# Design review: a minibinder against a bacterial ThiS family protein

The target was a ThiS family protein from bacteria.

Target sequence: MSIRVYLHKTHRQYVDDLESVEVTGRTVGECLQNLVQRYPQMAPALFGGGEKLHRTVEVYLNMQSTYPEELAKPTKSGDVIHITLLLAGG

Starting binder sequence: ESREERLRREFAEARREAEEEQREYQREYPGDKVSRVIMRYNERTNHFEFLHYDKDGDLLFVYRKRAQ

Modelled complex:
Amino acid sequence: MSIRVYLHKTHRQYVDDLESVEVTGRTVGECLQNLVQRYPQMAPALFGGGEKLHRTVEVYLNMQSTYPEELAKPTKSGDVIHITLLLAGG
Amino acid sequence: ESREERLRREFAEARREAEEEQREYQREYPGDKVSRVIMRYNERTNHFEFLHYDKDGDLLFVYRKRAQ
Repeated sequence: MSIRVYLHKTHRQYVDDLESVEVTGRTVGECLQNLVQRYPQMAPALFGGGEKLHRTVEVYLNMQSTYPEELAKPTKSGDVIHITLLLAGG
Repeated sequence: ESREERLRREFAEARREAEEEQREYQREYPGDKVSRVIMRYNERTNHFEFLHYDKDGDLLFVYRKRAQ
């Protein structure tokens, strides 16, 4: 099972300068945990010091918003995840 | 005001705010130029979404605002 995760430009330094990485997982959360296990420096970038996504991180699944409860969204082989920055208005 | 008129007005307001956020982003990251913006209303979440891309197709940031 293979899901492709595209990284924000500011995160690529933590993933060997790759634009994207293939991971496995049945949910967005599992995919990101798989990513962090392989590239530990992504942990503070994505989660800070906690279990929830950092508030400045936005995740899209097949170009659809995963908000809210992003980590729980189911994934399947061939899915594409985009990690980007969130700038939210009031 | 009809629902359509309200959403149109709120979208225009959100668009102006997204343009300000784009200027702030480009001040902080001067090497990351926004080339294209996809703008849409997401009925599932009740948000206006502004997806900002560079010339290479990288998604630089998203501005998201809940409709009222």

All structures and binding outcomes described here were computed, not measured.

## 1. E49L

The binder change E49L made predicted affinity much lower than that of the starting design, which remained the current lead. E49, on the second strand, had hydrogen-bonded to target Y60, and with leucine the binder could not be placed reliably. Leucine cannot form that bond, which may have mattered in this version of the interface.

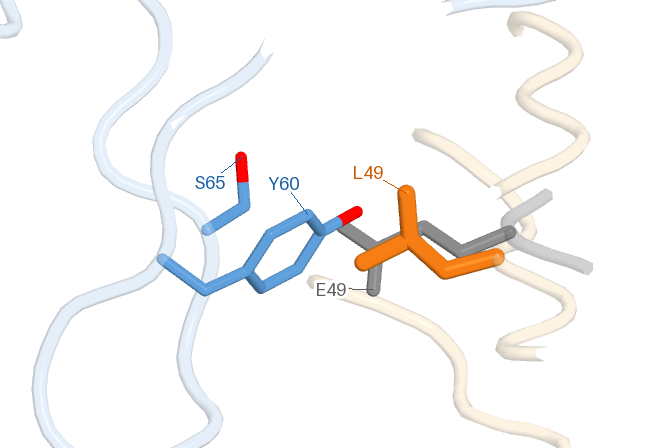
E49L beside target Y60 and S65, with the old side chain in gray, the new one in orange and target residues in blue. These views use one predicted model apiece and draw its polar contacts as dashes; the text counts only contacts that most of the models share.

## 2. V62L

With V62L, on the binder's third strand, the modelled interaction got far weaker. V62 had rested against target E58 and Y60 while its backbone paired with target L85 and L87. The variant had no dependable binding geometry. Valine's compact, beta-branched shape suits a strand, and the longer leucine plausibly disturbed the pairing.

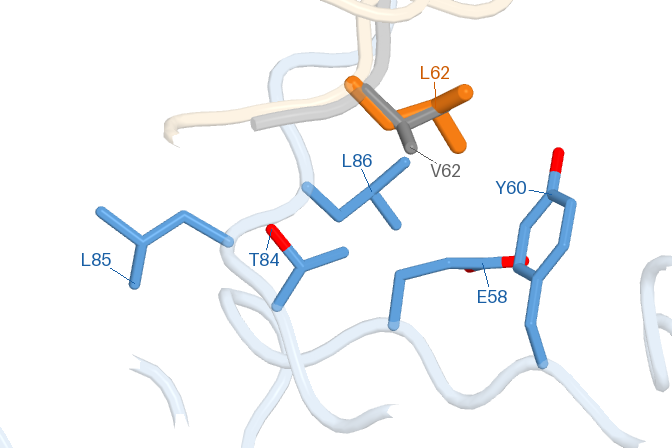
V62L with target E58, Y60 and T84 to L86.

## 3. R40Y

R40Y, on the binder's first strand, was expected to reduce affinity sharply. Arginine had donated a hydrogen bond to the backbone of target M63, whereas tyrosine yielded no convincing complex. A rigid ring probably could not reach this target loop as the flexible arginine had.

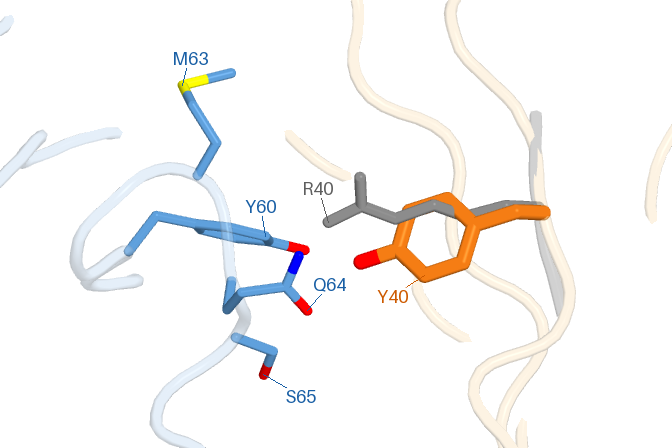
R40Y near target Y60, M63, Q64 and S65.

## 4. D58Y

Predicted affinity was far lower after D58Y, in the loop before the binder's third strand. D58 had lain against target K9 and formed a salt bridge with target R12. The variant's position on the target was uncertain, but removing a negative charge beside these basic residues was a likely cost.

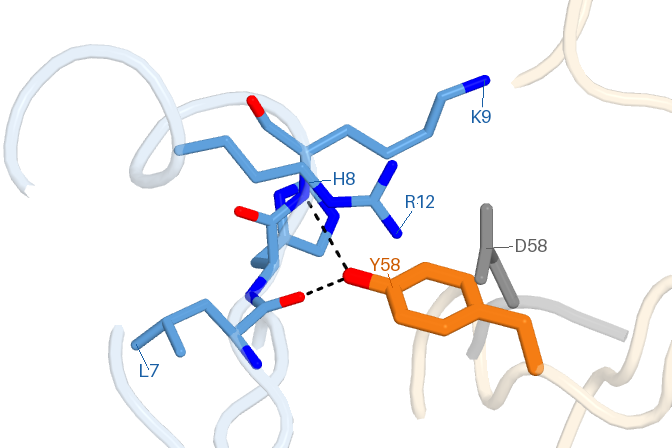
D58Y alongside target L7, H8, K9 and R12.

## 5. V62M

The change V62M left the modelled interaction much weaker. Where the binder's valine had fitted against target E58 and Y60, methionine gave no trustworthy arrangement. Since leucine had fared similarly, hydrophobicity alone seemed insufficient, and the site appeared to need a short side chain suited to a strand.

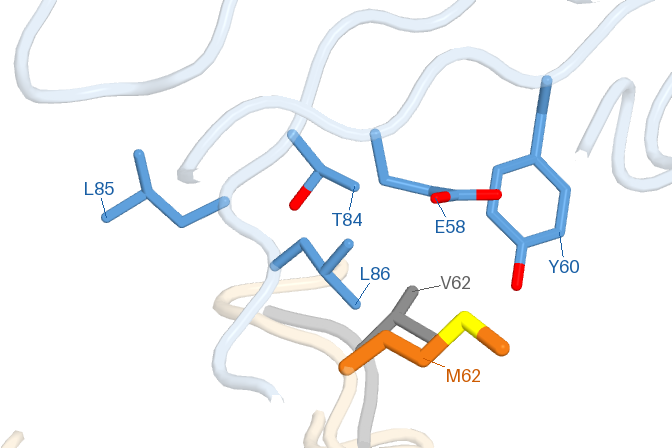
V62M among target E58, Y60, T84, L85 and L86.

## 6. R40W

R40W was expected to reduce affinity greatly, so the starting design was still the current lead. No reliable complex emerged to show anything replacing the bond from binder R40 to the target M63 backbone. Both aromatic replacements suggested that arginine's reach and hydrogen bonding mattered more here than a broad ring surface.

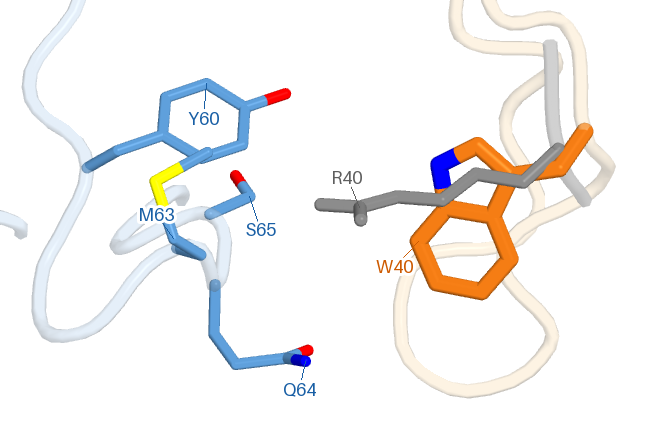
R40W with target Y60 and M63 to S65.

## 7. D32H

Predicted affinity was higher with D32H, in a binder loop, and this variant became the current lead. D32 had both touched target K9 and formed a salt bridge with it; histidine kept the contact without the bridge. The contacts did not explain the gain, though they indicated that this particular charge pair was dispensable.

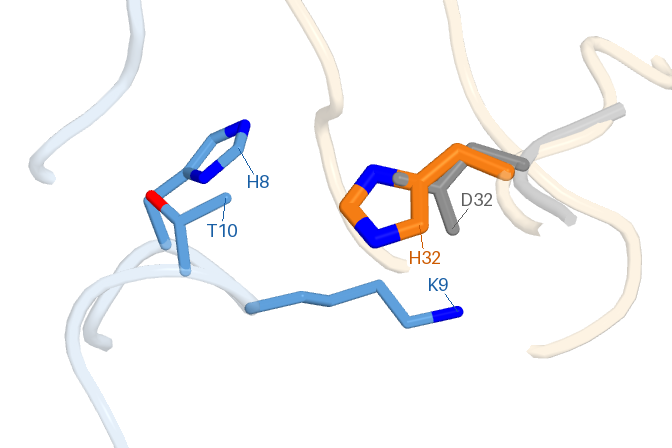
D32H next to target H8, K9 and T10.

## 8. R66F

The modelled interaction got stronger when R66F was added on the binder's third strand, and the change was carried forward with D32H. Arginine had made no lasting contact with the target, while phenylalanine settled against target Y67. The ring probably extended the packing around this tyrosine, which binder T45, H47 and R64 had contacted from the start.

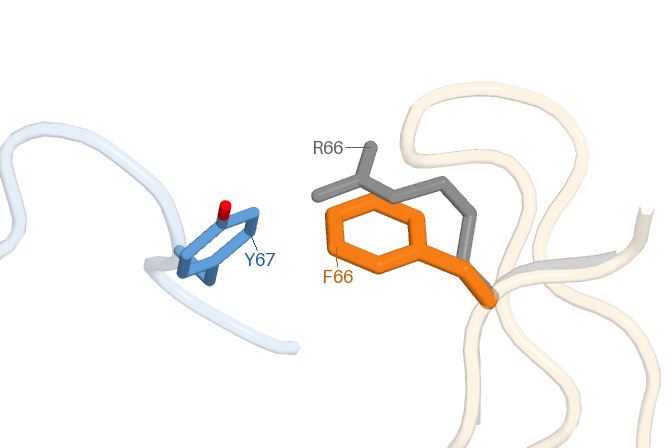
R66F and target Y67.

## 9. D58W

D58W gave lower predicted affinity than the current lead and was not kept. Tryptophan spread across target L7, H8, K9, R12 and E19 and removed a negative charge from near E19, but it gave up the salt bridge to R12. Elsewhere, binder E49 gained packing against target Y60, while binder H47 lost contact with target Y67 and binder V62 with target E58. As with D58Y, a large ring seemed a poor exchange for the charge pair.

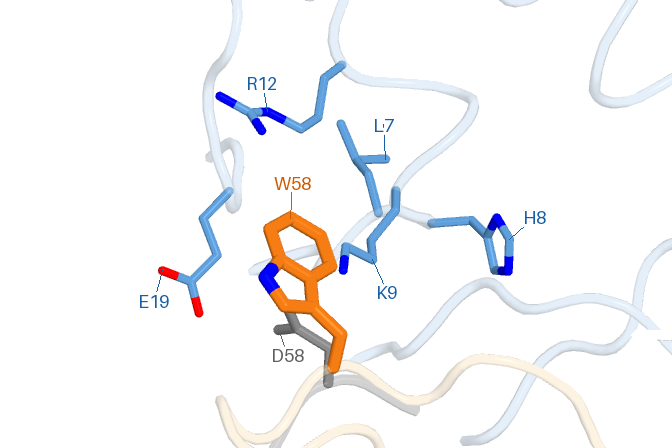
D58W with target L7, H8, K9, R12 and E19.

## 10. L59F

L59F, in the loop leading into the binder's third strand, was expected to enhance affinity and joined the current lead. Leucine had touched target T84 and made a backbone hydrogen bond to it. Phenylalanine preserved these interactions and also reached target Y60, M63 and H82. The larger, flat side chain may have covered a patch that this design had left open.

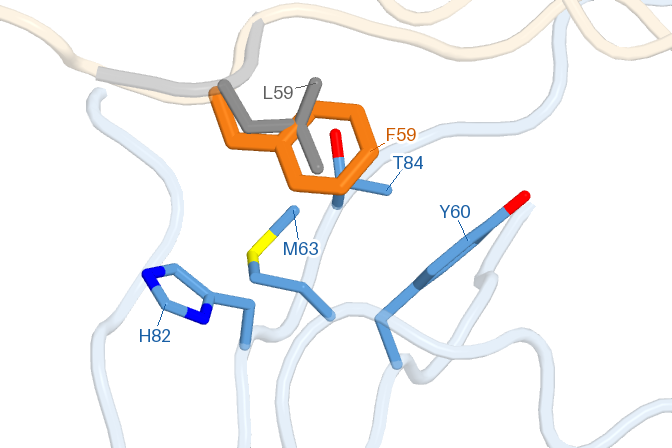
L59F among target Y60, M63, H82 and T84.

## 11. V62K

With V62K the modelled interaction became far weaker, and the current lead stood. The binder's valine had been nestled against target E58, Y60 and L86, with its backbone bonded to target L85. Lysine might in principle have paired with E58, but no credible bound structure resulted. Like leucine and methionine, it was probably too long for the site, and its charge may have been hard to bury.

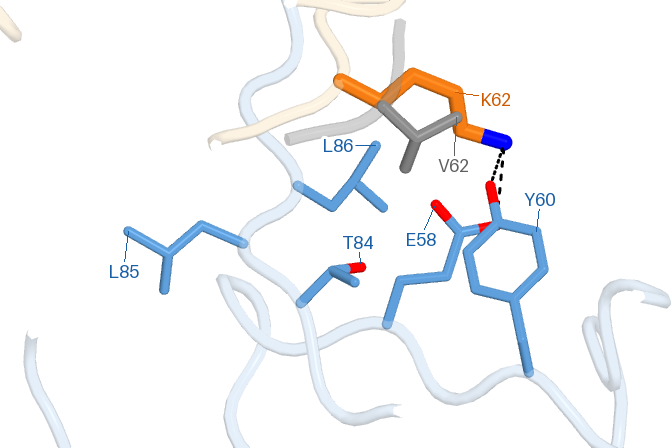
V62K beside target E58, Y60 and T84 to L86.

## 12. E21R

Predicted affinity was about the same after E21R, in the binder's first helix, and the change was not retained. Glutamate had only grazed the target's tail, from L87 to G90. Arginine leaned on target L87, and binder Y29 gained contact with target L85. Neither the added packing nor the reversed charge brought an evident net benefit.

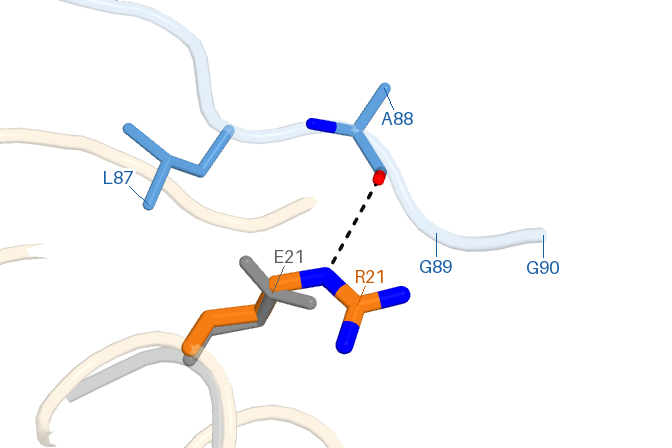
E21R near target L87, A88, G89 and G90.

## 13. E21A/M39G/Y53F

The combined change E21A/M39G/Y53F was expected to enhance affinity, and all three substitutions entered the current lead. In the binder's helix, A21 only brushed target L87, where glutamate had skimmed L87 to G90. Position 39, on the first strand, had no steady partner on the target as either methionine or glycine.

On the second strand, F53 sat against target M63, which tyrosine had scarcely reached, and binder Y29 again picked up target L85. Closer nonpolar contact with M63 was a plausible contribution, but no substitution was tested alone, so none could be given the credit.

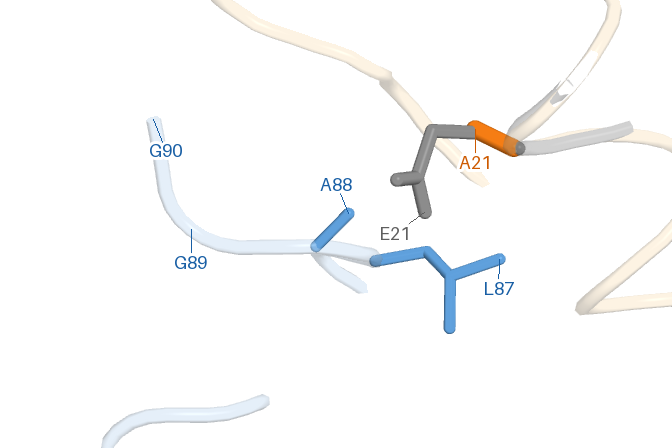
E21A with target L87 to G90.

## 14. F59L

Restoring leucine with F59L left the modelled interaction essentially unchanged, and the current lead kept F59. Leucine retained contact with target H82 and T84 and the backbone bond to T84, but no longer reached target Y60 or M63. Binder V62 also lost its packing against target E58 and L86. The ring thus mattered less than in step 10, possibly because binder F53 now covered M63.

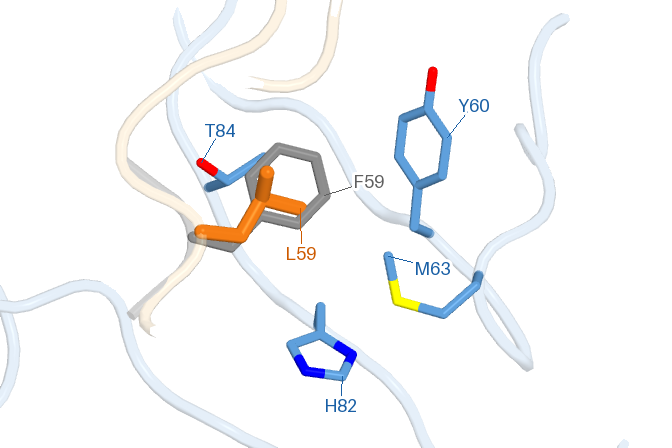
F59L beside target Y60, M63, H82 and T84.

## 15. F48I

F48I, on the binder's second strand, made no appreciable difference to predicted affinity and was not carried forward. Neither residue engaged the target consistently, although binder A21 gained firmer contact with target L87 in the variant. The result fitted an exchange of hydrophobic residues outside the interface.

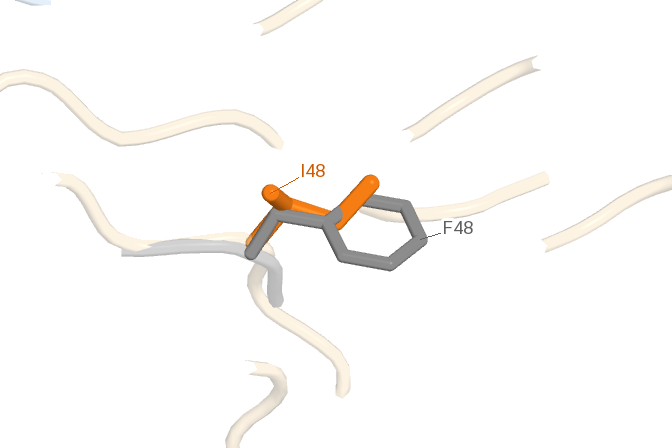
F48I, with no target residue close enough to be drawn.

## 16. E49L

When E49L was made in the current lead, predicted affinity stayed about level, and E49 was retained. The hydrogen bond to target Y60 disappeared, and leucine made only glancing contact with target Y60 and S65. The same change had been very costly in step 1. The substitutions accumulated since then may have made the interface less dependent on this bond.

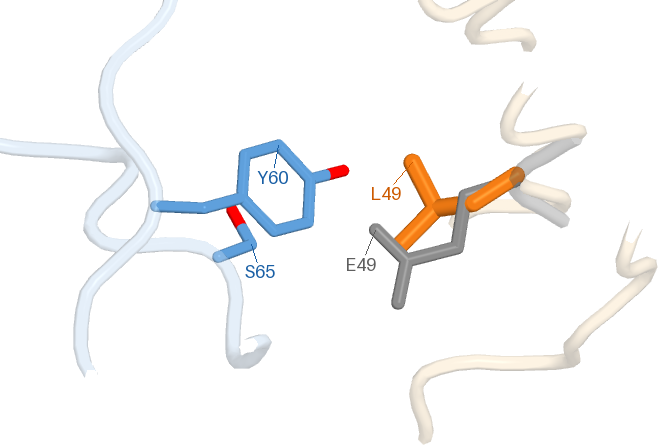
E49L near target Y60 and S65.

## 17. Y25M

Y25M, in the binder's first helix, was expected to leave affinity much as it was, and it was not adopted. Tyrosine had hydrogen-bonded to target H8, whereas methionine lay against target L87. Binder L60 lost contact with target K9, as did binder Y63 with target A88. The new hydrophobic contact may have offset these losses, or they may all have counted for little.

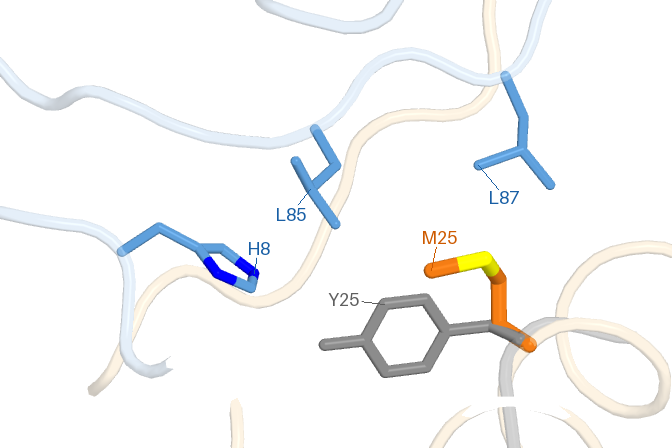
Y25M with target H8, L85 and L87.

## 18. F59Y

The modelled interaction got weaker with F59Y, so phenylalanine stayed. Tyrosine still covered target Y60, M63, H82 and T84, but the backbone hydrogen bonds from binder positions 59 and 60 to T84 were lost, along with the contact between binder L60 and target K9. Accommodating the hydroxyl may have shifted the loop. Leucine and phenylalanine, which lack that group, had both preserved the backbone bonding.

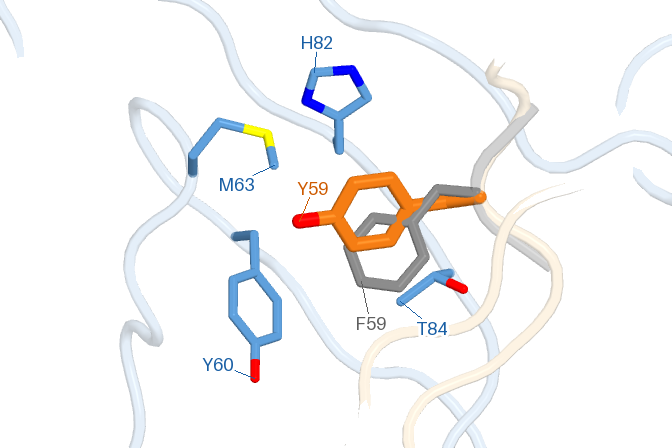
F59Y among target Y60, M63, H82 and T84.

## The final design

The best design overall came from step 13 and carried E21A/D32H/M39G/Y53F/L59F/R66F. Its predicted affinity was far higher than that of the starting design, and its interface was modelled with confidence.

Final binder sequence: ESREERLRREFAEARREAEEAQREYQREYPGHKVSRVIGRYNERTNHFEFLHFDKDGDFLFVYRKFAQ

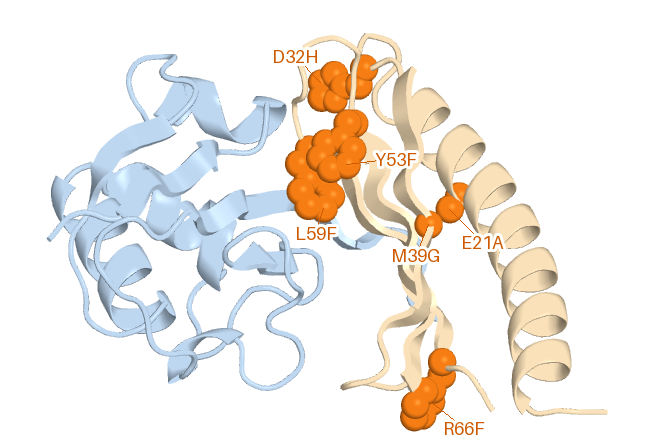
The whole final complex, with the target in pale blue, the binder in pale orange and the side chains that differ from the start as orange spheres.

## What this target wants from a binder

The predictions favored a binder whose third strand paired with the target strand from T84 to L87, through backbone hydrogen bonds at binder positions 59 to 62. Position 62, against target E58, Y60 and L86, called for a compact valine: leucine, methionine and lysine were each expected to reduce affinity greatly. Binder R64 added a salt bridge to target E58, although it was never varied.

Beside the paired strands, the models favored nonpolar rings. Binder F66 met target Y67, and binder F59 covered target Y60, M63, H82 and T84. Leucine served about as well at position 59 in the final background, while tyrosine was disfavored. Binder F53 also met M63, but was supported only as part of a combined change.

Among polar residues, the predictions favored arginine at binder position 40 for the target M63 backbone and aspartate at position 58 for target R12. Aromatic replacements were best avoided at both, even when they touched more of the target. Histidine was preferred to aspartate at binder position 32, beside target K9. Glutamate at binder position 49 mattered in the starting design but was replaceable by leucine later, and positions 21, 25 and 48 tolerated the changes tried.